User: Which surface does this 91-residue minibinder cover on its target, a histidine kinase-like ATPase domain-containing protein?

Target: MERTIVTISDAAPHNWPPRALMGEGGAALLLGVENSVDFVIGPDVAPIEAMERAYATAALLLPRLLKGAPYADRTGDEVQAVLQELVDVTARHCAGAGLVARIAYDGGDVTVSVGDMTGALPAPEVEPGLYLVYRLASDVGQHVGDHGGWVTWASVPCSR

Starting binder: GKQLIRLRFINKIERKNGKITNVKIEQELDVPVTEEEIEEEKEENIEDIEETMEELKEKFDAEEIFDEAEKFFKEFIEDVFNYALKEARKQ

Here is the predicted structure of the unmutated complex.
Amino acid sequence: MERTIVTISDAAPHNWPPRALMGEGGAALLLGVENSVDFVIGPDVAPIEAMERAYATAALLLPRLLKGAPYADRTGDEVQAVLQELVDVTARHCAGAGLVARIAYDGGDVTVSVGDMTGALPAPEVEPGLYLVYRLASDVGQHVGDHGGWVTWASVPCSR
Amino acid sequence: GKQLIRLRFINKIERKNGKITNVKIEQELDVPVTEEEIEEEKEENIEDIEETMEELKEKFDAEEIFDEAEKFFKEFIEDVFNYALKEARKQ
């Protein structure tokens, strides 16, 4: 029924996004714009299938999300690599029936989120795919997700 | 399983006298697997976005930013559902 949700706050924003981009066709991106997309994987899919679905879905979404961004092609490739590793580790430690992935672009960074997983993110010595995540992302962290587990996020800058 | 894709557009407007600071628009897409359901769902999502943007333009007396938001959502919806149609036709 309700496919569109609008949230309105009268609190002054503390921070604007670090970069506002004007789209190639005009004033498409004004100050304070962030675009994001979420998608669900599952339930009951093996980690390799989760990775395949995430890859295919992100390949569809990233060109639109990154339209007009500097280094969009390289950034899209890096985001895919990070997404693949986060989906893999989250799927192997899944806290619920399925996974939720999110990709957000704020004009400067692309943030990839995957949840929910059980427990804290393992050290890269235990989960070697996380070395690639730490190599490509400027920041990595976790927060509590909607289903009682943890959401892992990583930010990939569009700059060199 | 169906793949649920949720579009989220966040626009932050800082106003001193206008009392409007943040507007967040979230469009939820539920992509079905049959061609008939895909066409129906696409049309419903486009209608919802158009109605929502008209309401926001009137509420904030602003056209440009919500015209651009409408364009973004519509193009995203078209891309996703055209991909879904292509996949459905392979079967």

Advisor: It covers two target strands, around Arg3 to Ser9 and Asn35 to Asp38, and a helix bearing Leu60, Leu61 and Arg64. All structures and effects discussed here are computed predictions, untested by experiment.

User: What does Gln3→Arg do in the binder?

Advisor: Predicted binding is greatly improved. Neither side chain makes a lasting target contact from this loop, so the contacts do not explain the gain. This mutant becomes the parent sequence, the best so far, on which further edits are made and judged.

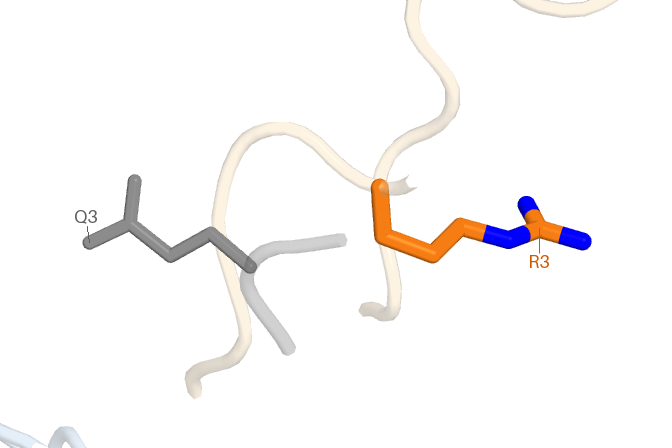
Gln3→Arg, old side chain gray and new orange, with the old binder overlaid on the new pose and no target residue (blue elsewhere) near enough to draw. Only one of the repeated predictions is pictured each time, with dashes for its possible hydrogen bonds; the text goes by what most predictions agree on, which may be fewer bonds.

User: And Gln27→Met, in the second strand?

Advisor: It is expected to reduce affinity sharply. Glutamine rests against target Arg3 and hydrogen-bonds to Thr4, whereas methionine meets target Val6. The binder shifts, and its Asn22 loses a backbone hydrogen bond to target Ser9.

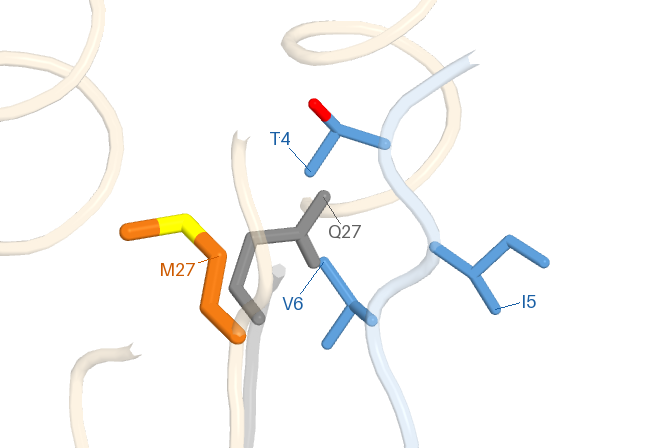
Gln27→Met near target Thr4, Ile5 and Val6, with the old binder overlaid on the new pose.

User: What about Asp48→Phe, in the first helix?

Advisor: This is predicted to be very damaging. Aspartate forms a salt bridge with target Arg3, while the mutant has no reliable placement. A bulky, uncharged ring probably suits this polar spot poorly.

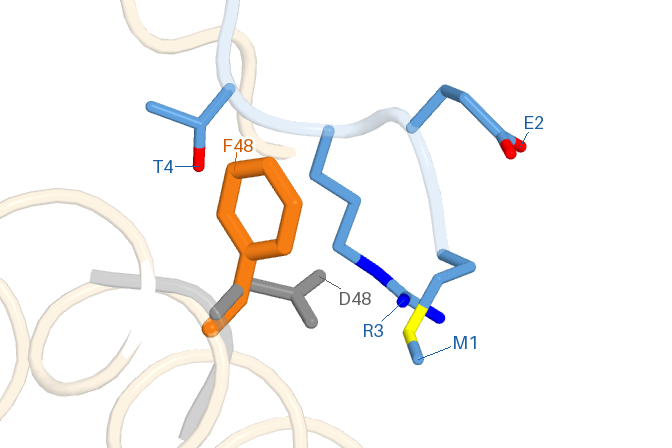
Asp48→Phe overlaid on the parent's pose, near target Arg3 and Thr4.

User: How does Glu26→Met fare?

Advisor: The mutant is predicted to bind much more weakly. This second-strand position keeps its backbone bond to target Ile5 and adds packing there, but binder Lys24 and Gln27 lose packing against target Thr7 and Arg3. The new contact may come at its neighbours' expense.

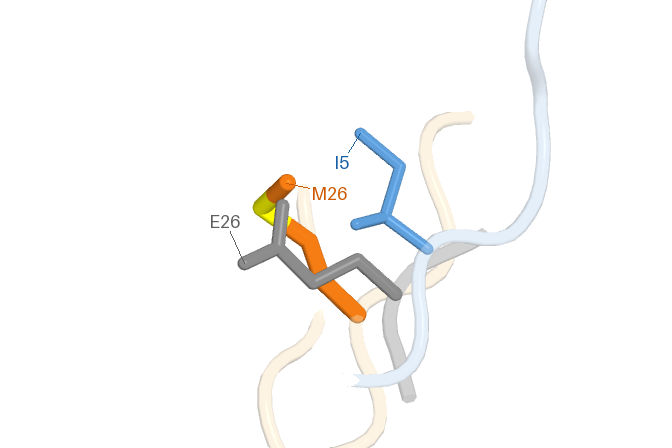
Glu26→Met beside target Ile5.

User: And Gln27→Leu?

Advisor: Predicted binding is greatly reduced. Leucine only grazes target Thr4 and Ile5, giving up glutamine's hydrogen bond and its contact with target Arg3. Together with methionine, it suggests that hydrophobic replacements fit badly here.

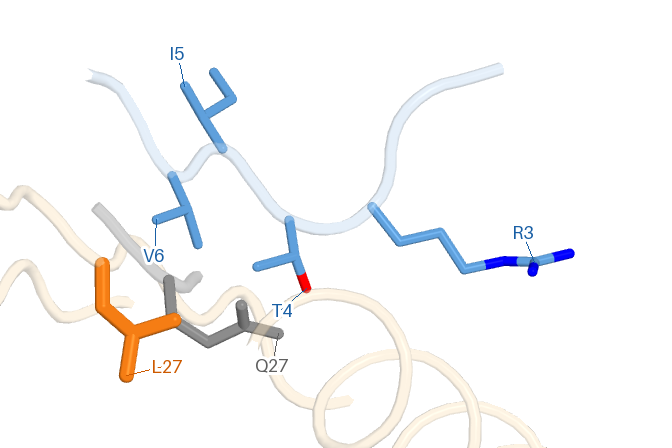
Gln27→Leu near target Arg3 through Val6.

User: What happens with Glu26→Phe?

Advisor: It is expected to reduce affinity severely. The parent pairs with target Ile5 here, but no dependable arrangement emerges for the mutant. Both hydrophobic replacements fare poorly, hinting that glutamate's polarity matters even though its contact is through the backbone.

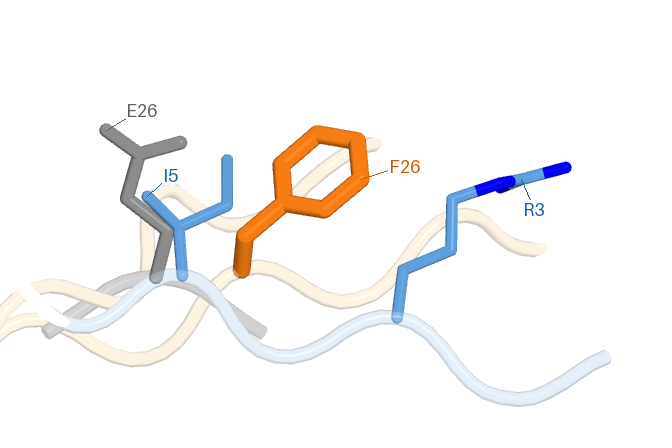
Glu26→Phe near target Arg3 and Ile5.

User: What of Tyr83→His, in the second helix?

Advisor: The edit is predicted to be tolerated, with no real gain, so the parent sequence stays. Either ring lies against target Leu60, which may be why the swap matters little despite a shift in the binder's position.

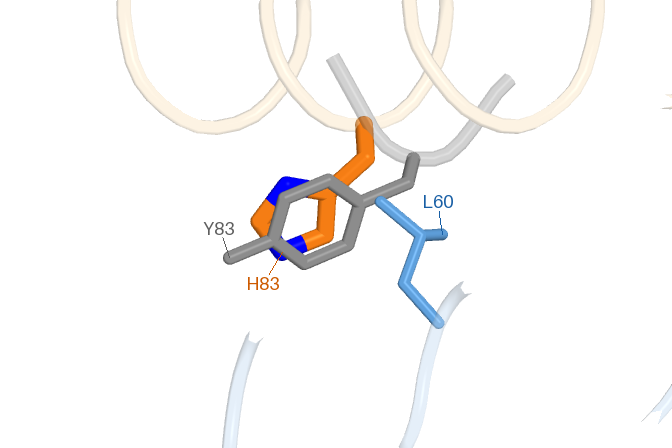
Tyr83→His beside target Leu60.

User: And Asn22→Lys, in the second strand?

Advisor: This mutant is predicted to bind more weakly. Lysine keeps the backbone pairing and packing with target Ser9 and reaches target Trp16, but loses asparagine's side-chain hydrogen bond to the Ser9 backbone. The short amide seems more useful than the added packing.

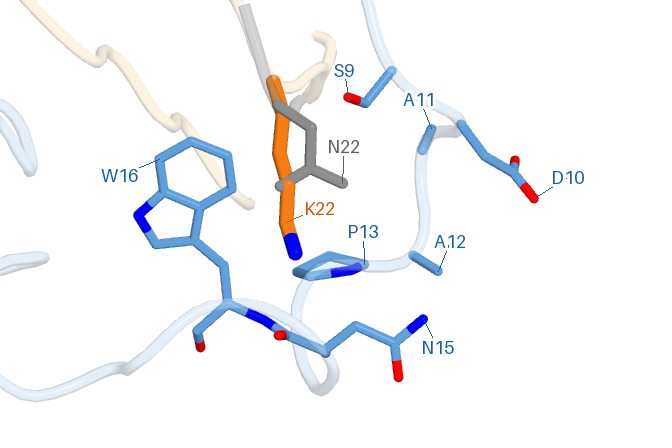
Asn22→Lys near target Ser9 and Trp16.

User: How about Leu7→Asn, in the first strand?

Advisor: It is predicted to be highly damaging. Leucine nestles against target Phe39 and Leu61, and with asparagine the binder cannot be placed with confidence. A polar amide is probably a poor partner for that hydrophobic patch.

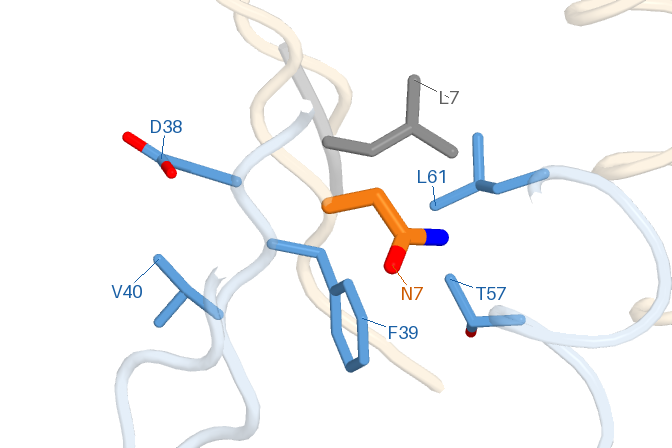
Leu7→Asn near target Phe39 and Leu61.

User: What does Glu14→Tyr do?

Advisor: Predicted binding is essentially unchanged, and the edit is not kept. This loop position retains its backbone bond to target Gly32, and the ring adds contact with target Trp16. Elsewhere, binder Asp48 trades its salt bridge with target Arg3 for hydrogen bonds to Thr4, while binder Gln27 lets go of both. These changes may cancel out.

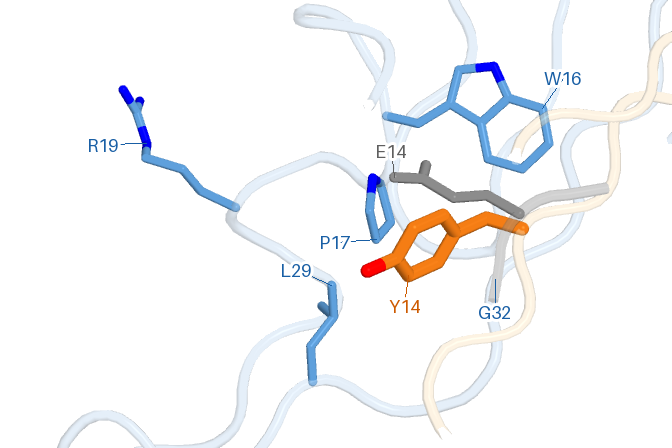
Glu14→Tyr near target Trp16 and Gly32.

User: And Phe72→Val, in the second helix?

Advisor: That is expected to reduce affinity. Phenylalanine leans on target Asn35, whereas valine has no persistent partner, presumably because it is too short to span the gap.

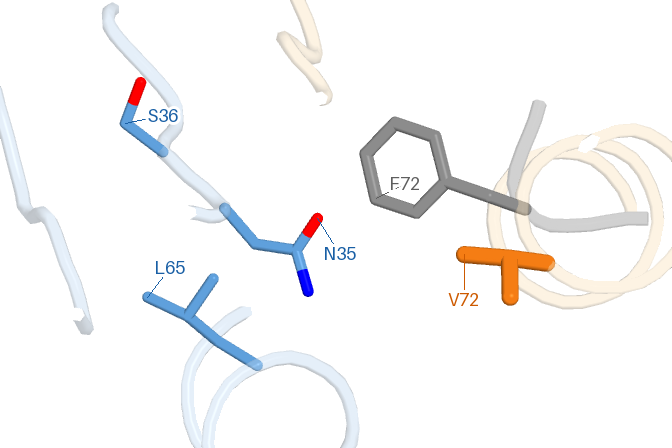
Phe72→Val near target Asn35, Ser36 and Leu65.

User: What about Ile10→His, in the first strand?

Advisor: Predicted binding is strongly reduced. The backbone bond to target Ser36 survives, and histidine adds packing there and a hydrogen bond to target Asp38. However, binder Glu14 loses its backbone bond to target Gly32. Isoleucine's β-branched shape favors strands and may matter more than the extra contacts.

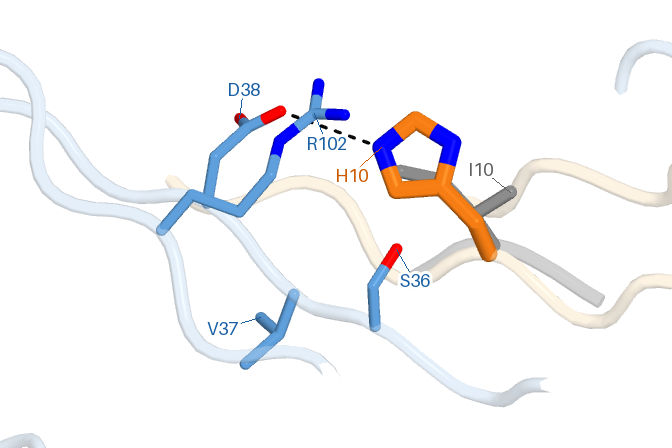
Ile10→His near target Ser36, Asp38 and Arg102.

User: How does Gln27→Glu compare?

Advisor: It is predicted to be severely damaging. Glutamine contacts target Arg3 and Thr4, but glutamate yields no trustworthy pose, although an acid might seem suited to arginine. Similar size and polarity appear insufficient, which points to a preference for the neutral amide.

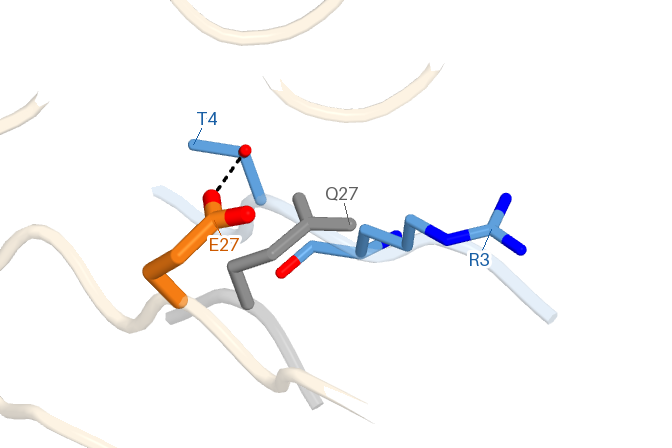
Gln27→Glu near target Arg3 and Thr4.

User: And Phe9→Ile, in the first strand?

Advisor: This is expected to enhance affinity. Phenylalanine sits against target Val37, while isoleucine only brushes target Ser36, so direct contacts do not account for the gain. A smaller, β-branched residue may suit the strand better. The edit joins Gln3→Arg in the parent sequence.

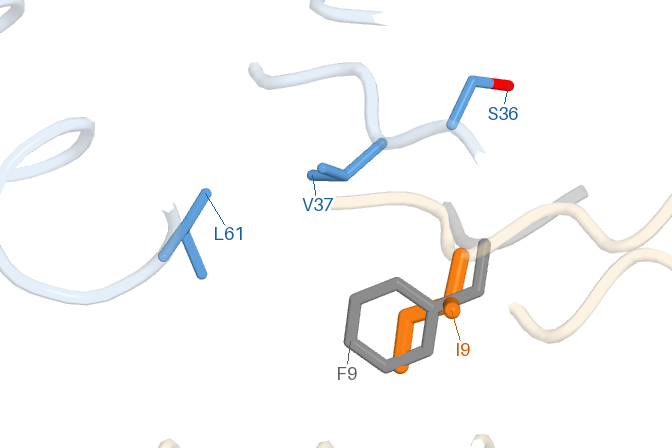
Phe9→Ile near target Ser36, Val37 and Leu61.

User: What happens with Phe76→Ile, in the second helix?

Advisor: The mutant is predicted to bind more tightly and becomes the parent sequence. Phenylalanine touches target Val37, Leu61, Arg64 and Leu65, and isoleucine keeps only Arg64. Binder Leu7 moves from target Leu61 to Val37, and binder Asp48 replaces Gln27 in hydrogen-bonding to target Thr4. Less bulk may let the surrounding interface settle better.

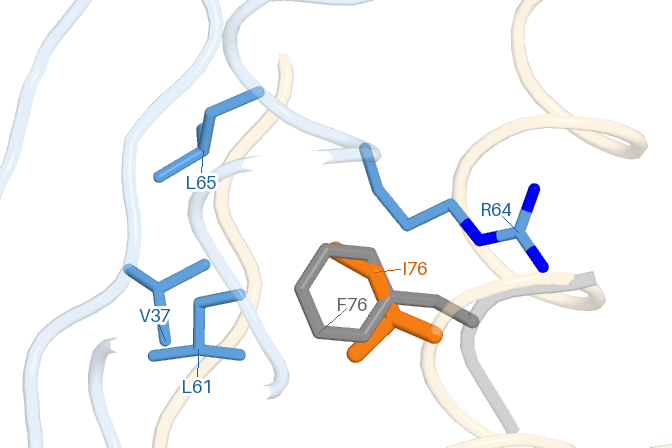
Phe76→Ile near target Val37, Leu61, Arg64 and Leu65.

User: What of Lys12→Leu, in the first strand?

Advisor: Predicted binding is about the same, so lysine stays. The side chain exchanges target Trp16 for Pro13, while the backbone bond to target Glu34 holds.

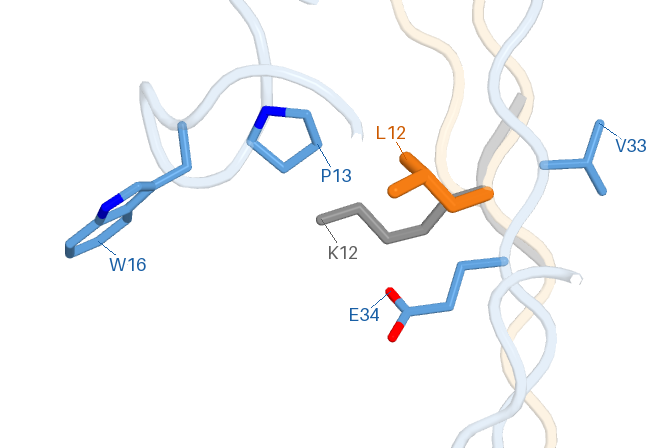
Lys12→Leu near target Pro13, Trp16 and Glu34.

User: And Lys12→His?

Advisor: It is predicted to be tolerated, without displacing the parent sequence. Contact with target Trp16 goes, as does binder Glu41's salt bridge to target Arg3, but the bond to target Glu34 remains. The backbone seems to count for more than the side chain here.

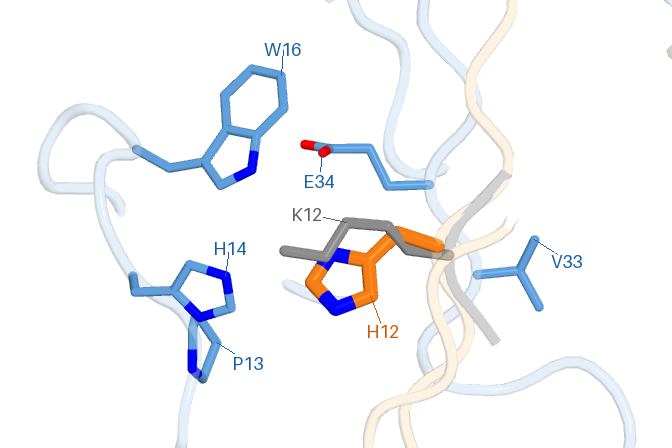
Lys12→His near target Pro13, Trp16 and Glu34.

User: Which design is best overall, and what does this target want?

Advisor: The best is Gln3→Arg/Phe9→Ile/Phe76→Ile, predicted to bind far more tightly than the start.

Its sequence is: GKRLIRLRIINKIERKNGKITNVKIEQELDVPVTEEEIEEEKEENIEDIEETMEELKEKFDAEEIFDEAEKFFKEIIEDVFNYALKEARKQ

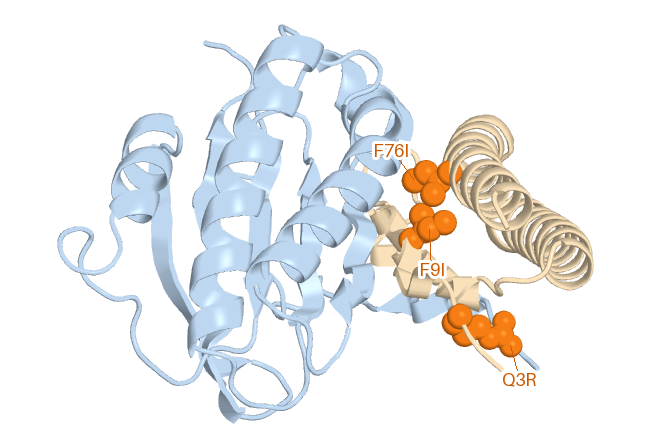
The final complex, with the target pale blue, the binder pale orange and side chains that differ from the start as orange spheres.

The predictions favor two binder strands that pair with the target's backbone. Binder residues 6, 8, 10 and 12 run along target Val40 to Glu34, and binder residues 22, 24, 26 and 28 along target Ser9 to Arg3. Within the binder's strands, they favor hydrophobic Leu7 against target Val37 and Phe39, isoleucine at 9 and 10, neutral amides at 22 and 27, and glutamate at 26.

On the binder's helices, the modelled interface uses acids against target arginines: Glu41 and Glu44 for Arg3, and Glu75 and Asp79 for Arg64. The predictions also favor Asp48 beside target Thr4, a large ring at 72, the smaller isoleucine at 76, and arginine at binder loop position 3. Binder positions 12, 14 and 83 accept the replacements tried.

They argue against hydrophobic replacements at binder 26, 27 or 48, an acid at 27, lysine at 22, a polar residue at 7 or 10, and a short side chain at 72. Extra contacts alone are a poor guide to predicted affinity, especially when existing hydrogen bonds are lost in exchange.